Designing a minibinder against a YqgF/RNase H-like domain

The surface this binder covers is a patch of helices, together with a short stretch of strand and some neighbouring loops, on a YqgF/RNase H-like domain-containing protein from flowering plants (Mesangiospermae). The binder has 79 residues and meets it with two helices.

Target sequence: MAAAKPTEPAPLRGSGAAVAASQRAFLLPPQKPRRIRAGAIRASPRSSSSGSPDELPAALLPNARRLRRRDGCGFSLGIDLGEARTGLAVGRGVTLPRPLTVLRLRGQRLELMLLDIAHQQEADELIVGLPVSADGSETPQSNKVRSVVGRLAVQAADRGLRVYLQDEHGTSIDALEFMISRGVKRSARDVKSDAYSAMMILERYFSSSGQGAKIVLPKQPELQGKLIAKSRQDAEF

Starting binder: QDEEELIEDEIMYFAAKRMYKAQTKVLNKLKEELKDPDLDPKKKKKLEKQLKIKEEDFKEHIKEMEEIAKRIEEKKKKQ

Folding the sequences together gives this model.
């Protein structure tokens, strides 16, 4: 039953310059930015649930768990971290998330580009897929994702960006992705498949009302405080 | 080219169906919570507002699904 990998099909080697051309969506135009409206309902941490041992303060709640008004929160950037390719998608609220692009970067260059793209898309959070096995167990790839995201969270907090890991088991859409990967490869559109995987990460994130998202905080208390202070401004809609 | 666009629309429709299903569950849960006769009046008002917003969102989602389905049907005719 190994669903394996869509992370590996990169037989389509487009030009190496796709990253520079792709700061805008190749697949879809970016959604229009929306005004953020003041909220009538203040966010407050919940402490009444005995089944929630790691309750987040309201300032750190993912967008999908916040009470929305008409325009809701800012955008979410969905990220499918692969070994050679990183798929991106963007979404907000209950509207259908959209694939954005695929990056062929690694290391610090990837991390800096992700933050730049989040800024350009007016995102206030990053949602990174965590590729655990079907029973929820860690895998070598999920451990690599945790390592990358740990570093990313430090830089993201400095910019007021929240980072969450979204459990993506069962959202790999094993049957659908298999069909799409075979069709995309034959149509020479394989590079887009990672962006659609990122879209499905966001779909699960929003469809579960953020229940599968776990925040990744920097270890430095001053960065945690900076992240909370910037997120409180959004939560006071 | 047309085949690729069809595949892309089918992926979008698959995602949209999953979101439709999730939104239906949320709406049903809100409606069940509002049936509680002991519900605090302040919480009842919050839930009613949330239900109204979610119902409006659901209608917009259905419109988006219908547009995608229409594109899929049109592209299948071209094949």
């Amino acid at each position: 039953m190994a669903a394996a990998k869509p992370t590996e099909p990169a037989p389509l080697r487009g030009s190496g310059a796709a990253v520079a051309a792709s700061q805008r969506a190749f697949l879809l135009p970016p959604q229009k930015p929306r005004r953020i409206r003041a909220g009538a309902i203040r966010a407050s941490p919940r402490s009444s649930s005995s089944g929630s041992p790691d309750e987040l303060p309201a300032a750190l709640l993912p967008n999908a768990r916040r009470l929305r008004r008409r325009d809701g929160c800012g955008f979410s950037l969905g990220i499918d971290l692969g070994e050679a390719r990183t798929g991106l998608a963007v979404g907000r609220g209950v509207t259908l998330p959209r694939p954005l692009t695929v990056l062929r970067l690694r290391g610090q260059r990837l991390e800096l580009m992700l933050l730049d793209i989040a800024h350009q898309q007016e995102a206030d959070e990053l949602i990174v897929g965590l590729p655990v096995s079907a029973d929820g167990s860690e895998t070598p790839q999920s451990n690599k994702v945790r390592s990358v995201v740990g570093r990313l969270a430090v830089q993201a907090a400095d910019r007021g960006l929240r980072v969450y890991l979204q459990d993506e088991h069962g959202t790999s859409i094993d049957a659908l992705e298999f069909m799409i990967s075979r069709g995309v490869k034959r149509s020479a559109r394989d590079v887009k498949s990672d962006a659609y995987s990122a879209m499905m990460i966001l779909e699960r994130y929003f469809s579960s009302s953020g229940q599968g998202a776990k925040i990744v905080l920097p270890k430095q208390p001053e960065l945690q405080g900076k992240l909370i202070a910037k997120s409180r401004q959004d939560a006071e809609f | 080219q047309d085949e690729e666009e069809l595949i892309e629309d089918e992926i979008m429709y698959f995602a949209a169906k999953r979101m439709y299903k999730a939104q239906t569950k949320v709406l049903n849960k809100l409606k069940e919570e509002l049936k509680d006769p002991d519900l605090d009046p302040k919480k009842k008002k919050k839930l009613e507002k949330q239900l109204k917003i979610k119902e409006e969102d659901f209608k917009e989602h259905i419109k988006e699904m219908e547009e995608i389905a229409k594109r899929i049907e049109e592209k299948k005719k071209k094949q």

Every structure and outcome here is computed, with nothing measured in a laboratory.

At the outset, the binder's first helix lies against target Y196, M199, M200 and E203, while its second reaches target L67, R68, V94 and L96. Each round mutates the best design so far, the incumbent, and its mutations are carried forward only if the modelled interface improves.

What does I11V+E64A do, shortening a side chain on each helix? The modelled interface improves, and this becomes the incumbent. Binder I11 rested against target Y196, whereas V11, in a shifted pose, also meets F178, M179 and M199. Binder A64 still touches target L96 but gives up the salt bridge to R98. Valine may seat better among these hydrophobic groups, though either mutation could be responsible.

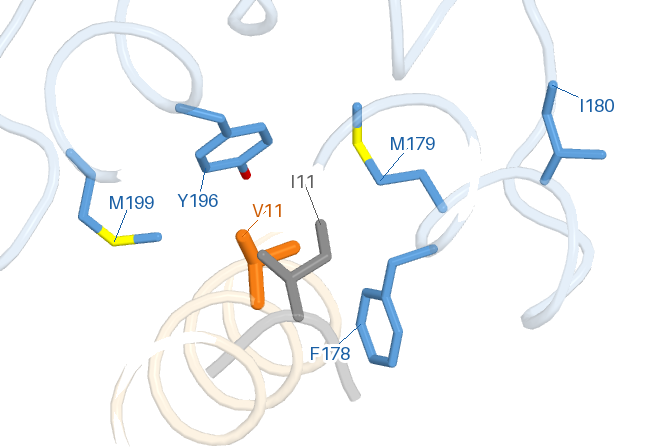
I11V beside target F178, M179, Y196 and M199, with the old side chain gray, the new one orange and target residues blue. Here and below, any dashes link polar atoms that lie close in one sampled model; the text follows the consensus of the predictions, so the two can differ.

How does M19W+I53L fare? The modelled interface deteriorates sharply. In the incumbent, M19 on the first helix lies against target P97, E203 and F206, and I53 on the second against target L67 and R68. The variant cannot be placed reliably. Tryptophan may be too bulky for a site that suits flexible methionine, but its effect is not isolated.

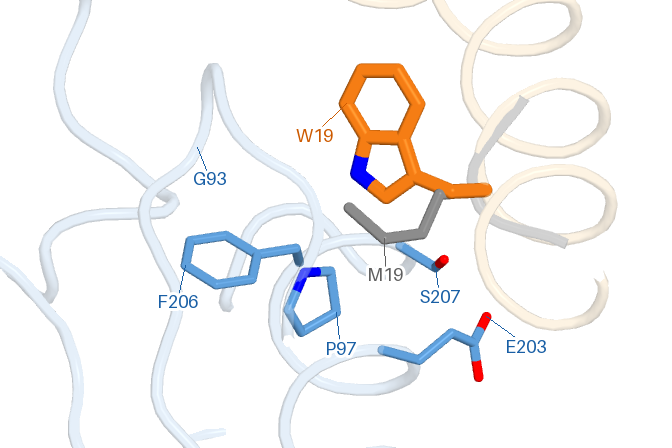
M19W laid onto the earlier pose, near target P97, E203 and F206.

What follows from E56N+I68M+K76E, all on the second helix? A large deterioration of the modelled interface. Binder E56 grazed target R68, binder I68 leaned on target L96, and binder K76 sat near the similarly charged target R182. Reversing that charge looks helpful on paper, yet no dependable pose emerges, and the contacts leave the cause open.

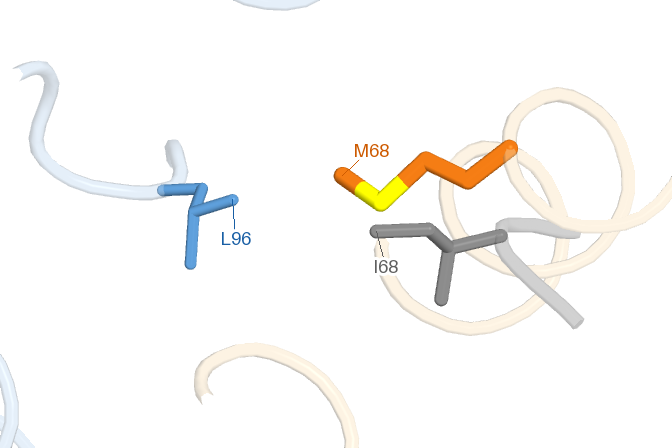
I68M beside target L96.

And E56K+D57N, which replaces neighbouring acids on the second helix? The modelled interface holds about level, so the incumbent stays. The pose moves and binder position 56 loses its faint touch on target R68, while N57 lies against target V94 as the aspartate did. That contact apparently needs no negative charge.

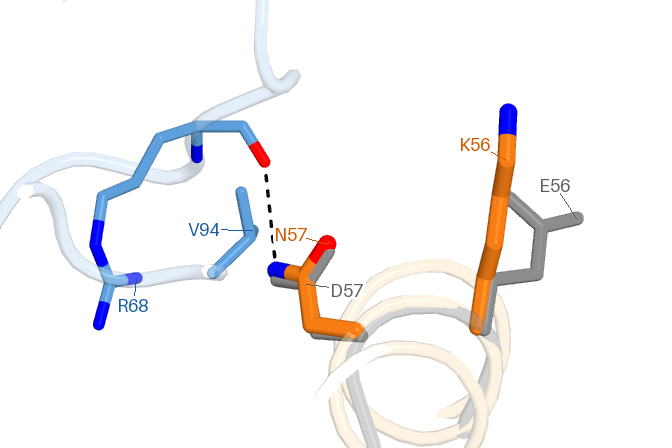
D57N and E56K near target R68 and V94, with the old binder laid onto the new pose.

Where does M12I+H61F+I68Q lead? The modelled interface improves, and all three mutations enter the incumbent. On the first helix, I12 keeps methionine's contacts with target R98, P99 and M199 and adds L96. On the second, F61 spreads over target V94, T95 and L96, where histidine met only L96, and Q68 retains its contact with that leucine. Fuller hydrophobic cover of this loop in the adjusted pose is a plausible reason, with the credit unassigned among the three.

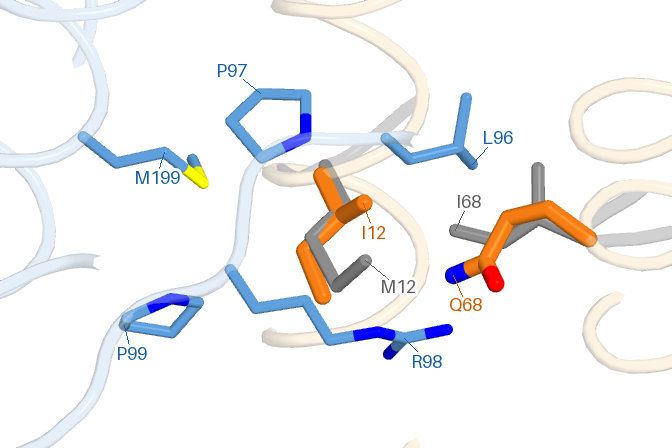
M12I and I68Q with target L96, R98, P99 and M199.

What about V11I+I12F, enlarging adjacent residues on the first helix? Here the modelled interface deteriorates badly. Binder position 11 keeps target F178 and Y196 but loses M179 and M199, and binder position 12 loses target L96. As the pose moves, binder E8, F14 and A15 part from target P99, M200 and E203, respectively. Together, the larger side chains seem to unseat the helix.

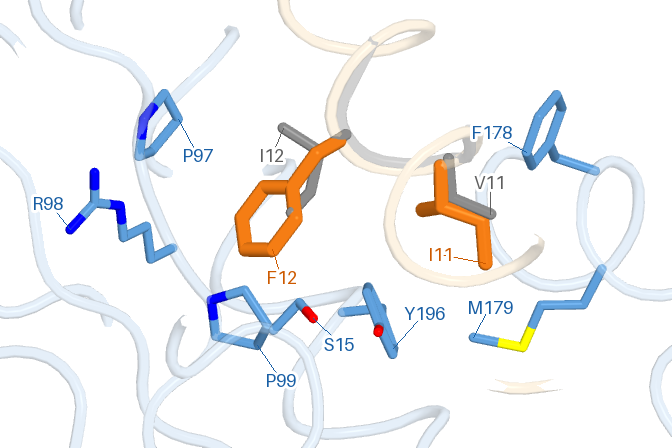
I12F and V11I near target R98, P99, F178 and Y196, with the old binder laid onto the new pose.

How does the same helix take V11F+A15L? The modelled interface is essentially unchanged. Binder F11 trades target M179 for A175 and M200, and binder L15 adds target P97 to alanine's M199, M200 and E203. Elsewhere contacts come and go, and the losses include binder E8's salt bridge to target K192. There seems to be room for this hydrophobic bulk, but no net benefit.

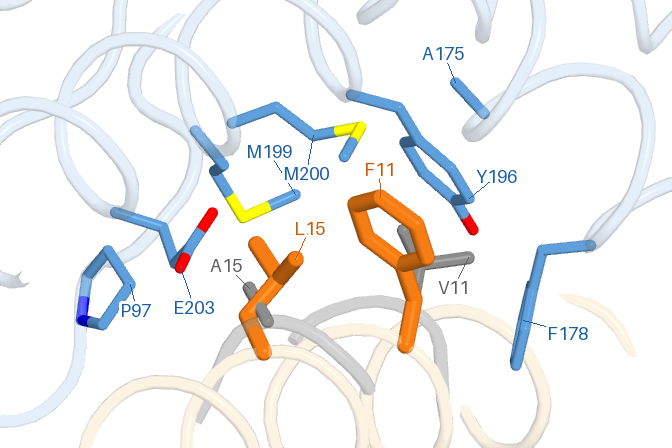
V11F and A15L among target P97, A175, F178, Y196 and M200.

What comes of A16G+K54L, one mutation on each helix? Little change in the modelled interface. Without its methyl group, binder position 16 only brushes target L96, and binder position 54 leaves target L67 to skim S22 and R69. Binder M65 takes over from A64 against target L96, so a repositioned second helix may compensate.

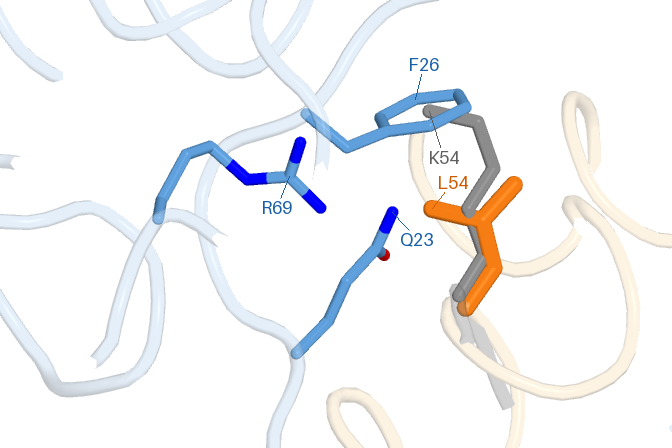
K54L near target Q23, F26 and R69, with the old binder laid onto the new pose.

And if the mutations are V11F+K70A? The modelled interface neither improves nor deteriorates appreciably. Binder position 70, on the second helix, has no lasting contact in either form. Phenylalanine again reaches target A175 and M200, while binder E10 and F14 again slip from target F178 and D174. The ring appears to gain its contacts at its neighbours' expense.

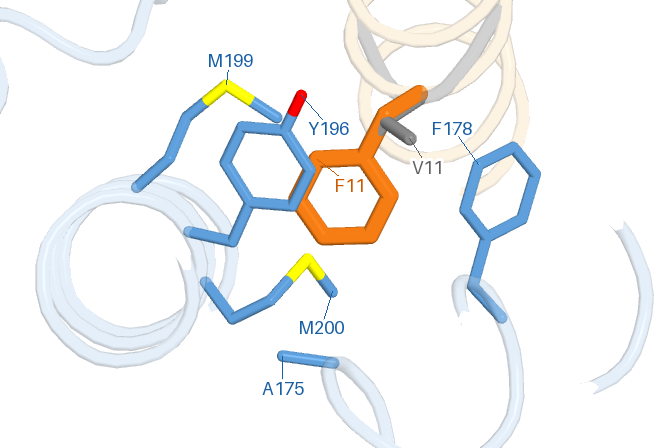
V11F among target A175, F178, Y196 and M200, with the old binder laid onto the new pose.

What does V11F+A15L+I53D bring? It leaves the modelled interface about where it was. Binder F11 and L15 repeat their earlier contacts, while F14 loses target D174 and M200. On the second helix, position 53 moves from target L67 to R68, a reasonable neighbour for an acid. The exchanges seem to cancel.

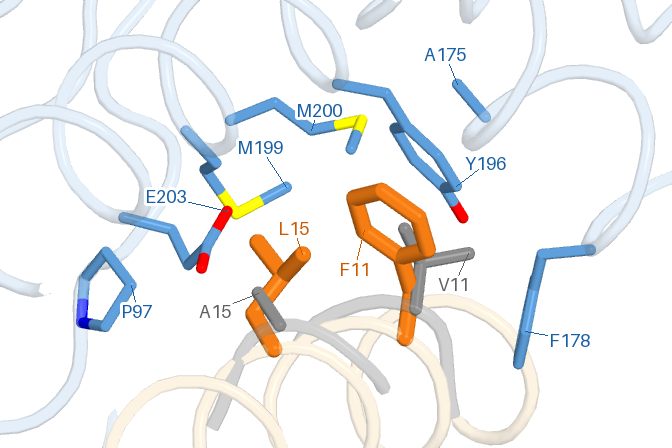
V11F and A15L with target P97, F178, M199 and E203.

How about L30I+I53D? The modelled interface stays much the same. Binder position 30, on the first helix, has no consistent target partner before or after. Binder D53 only grazes target L67 and R68, where isoleucine rested on L67, suggesting that this hydrophobic contact is dispensable.

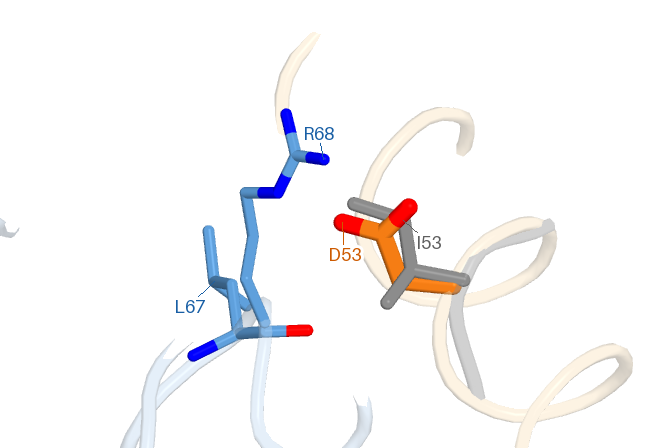
I53D near target L67 and R68, with the old binder laid onto the new pose.

What happens with I12L+F61Y? The modelled interface deteriorates severely, leaving no trustworthy pose. Binder I12 fitted against target L96, R98, P99 and M199, and binder F61 covered target V94, T95 and L96. Leucine moves a branch point and tyrosine adds a polar hydroxyl. Either might disturb a close fit around the target leucine they share.

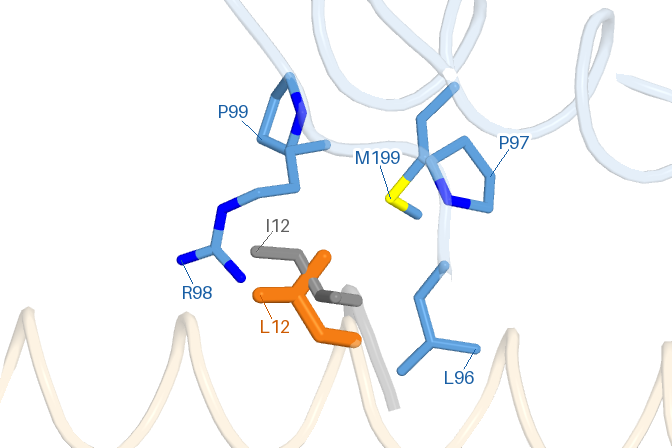
I12L beside target L96, R98, P99 and M199.

What is the effect of Q1V+A15K? A steep deterioration in the modelled interface, with the binder's placement uncertain. Binder Q1, at the chain's tip, had no regular partner, but A15 nestled against target M199, M200 and E203. Lysine is the likelier culprit: leucine was tolerated there alongside V11F, so burying a charge may be the trouble, even with a glutamate nearby.

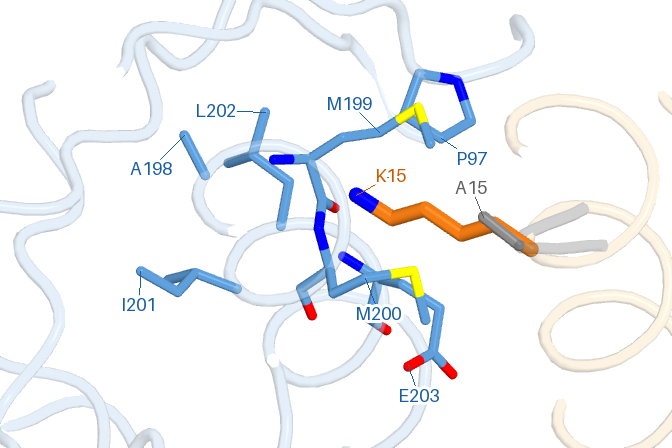
A15K laid onto the earlier pose, among target P97, M199, M200 and E203.

How does A16I+E60R turn out? The modelled interface deteriorates greatly. Binder I16 touches target L96 as alanine did, but the pose changes: binder I12 loses that leucine, and binder F61 loses target V94 and T95. The bulkier residue may prop the binder off the loop. Alternatively, arginine on the second helix may be repelled by target R70, which the glutamate had brushed.

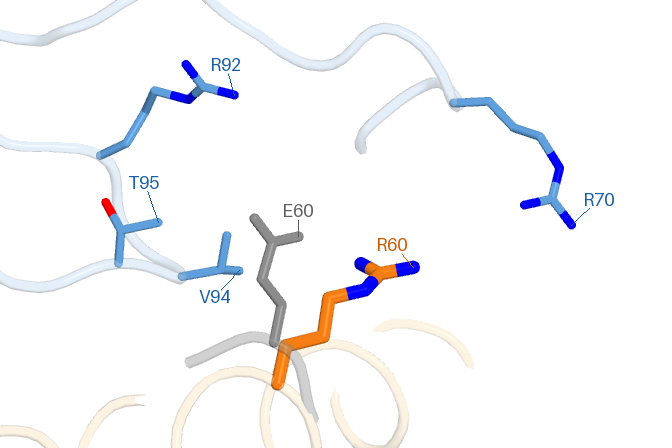
E60R near target R70, R92, V94 and T95.

What do we get from E3F+E8M, early in the first helix? A modelled interface on a par with the incumbent's. Binder position 3, previously free, now skims target R182 and V184. Binder M8 keeps target P99 and Y196 but cannot form the salt bridge to K192. That bridge may matter little, or a new one between binder E60 and target R70 may offset it.

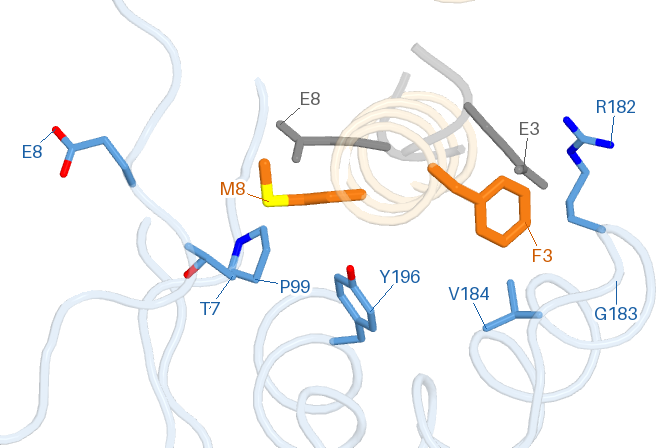
E8M and E3F with target P99, R182, V184 and Y196.

And Q1I+E10D? The modelled interface holds steady. Binder position 1 still finds no stable partner, and D10 on the first helix preserves both the contact with target F178 and the salt bridge to R182. The shorter acid seems able to do the same job.

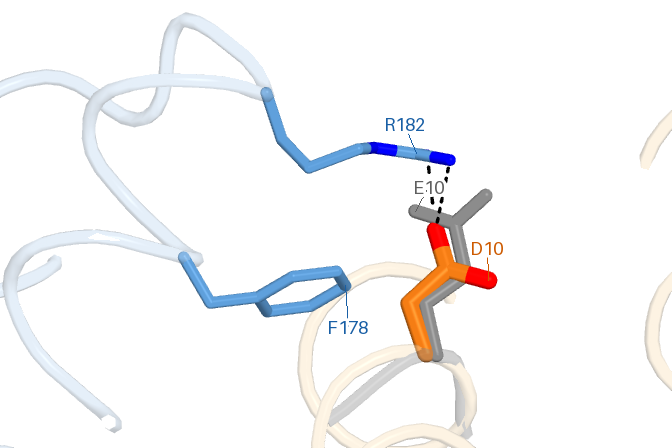
E10D beside target F178 and R182, with the old binder laid onto the new pose.

What does Q1I+K46I produce? No real change in the modelled interface. Binder K46, on the second helix, only glanced off target F237, and neither isoleucine settles against the target. Binder E60 gains a salt bridge to target R70 without evident benefit. Hydrophobic groups presumably offer little without a surface to cover.

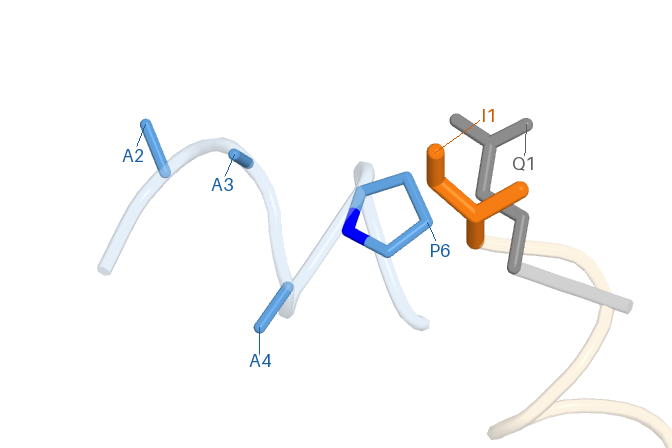
Q1I with target A2, A3, A4 and P6.

How does E4V+E56V+E60Q compare? The modelled interface comes out about even. Binder position 4, on the first helix, has no persistent contact either way. On the second, V56 forfeits the salt bridge to target R70, while Q60 rests on target V94, which glutamate only grazed. That charge pair appears expendable in this setting.

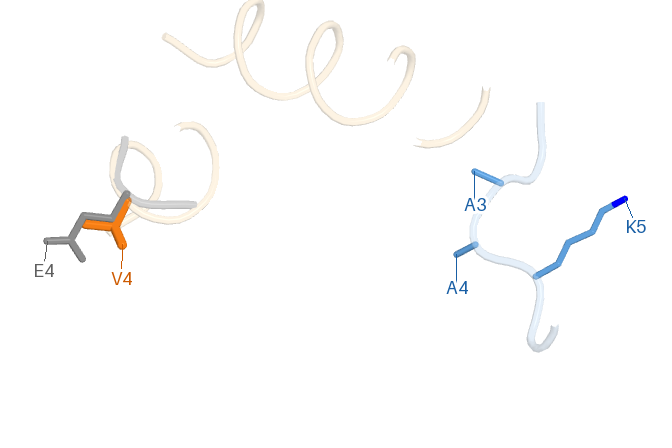
E4V with target A3, A4 and K5.

The best design is therefore the incumbent from the fifth round, carrying I11V+M12I+H61F+E64A+I68Q. Its modelled interface is greatly improved over the start and is predicted with confidence.

Final binder: QDEEELIEDEVIYFAAKRMYKAQTKVLNKLKEELKDPDLDPKKKKKLEKQLKIKEEDFKEFIKAMEEQAKRIEEKKKKQ

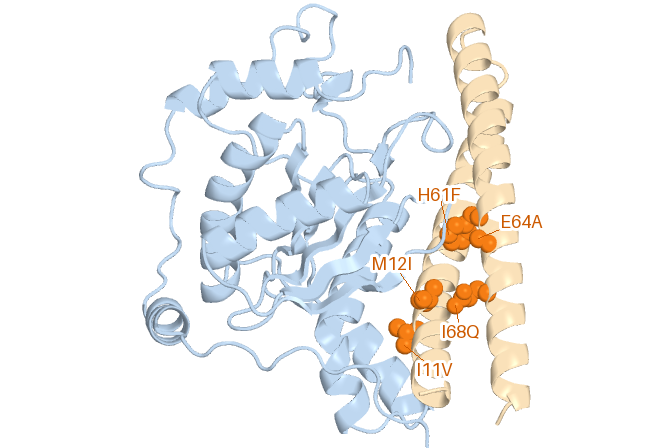
The final complex, with the target pale blue, the binder pale orange and side chains that differ from the start as orange spheres.

What, then, does this target want? The predictions favor a closely fitted hydrophobic centre. Binder V11 sits among target F178, M179, Y196 and M199, while binder I12 and F61 meet target L96 from separate helices. Phenylalanine is tolerated at binder position 11, so shape seems to count more than size alone. Binder position 15 suits alanine, or leucine alongside F11, position 16 suits a small residue, and position 19 is best left as methionine against target P97 and F206. Binder A64 and Q68 also border target L96, though their separate contributions are unknown.

Around this centre, binder E10 pairs with target R182, and aspartate serves too. Binder R18, never varied, pairs with target D174 and E203. The salt bridges from binder positions 8 and 56 appear optional, and extra hydrophobic residues at the periphery bring no predicted gain.

The predictions disfavor designs with leucine or phenylalanine at binder position 12, a return to isoleucine at 11, lysine at 15, isoleucine at 16, tryptophan at 19, arginine at 60 or tyrosine at 61, as well as E56N+I68M+K76E. Each of these mutations came with others, so each is only a suspect. Taken together, the predictions favor snug, uncharged side chains against target L96 and M199, with more freedom at the rim.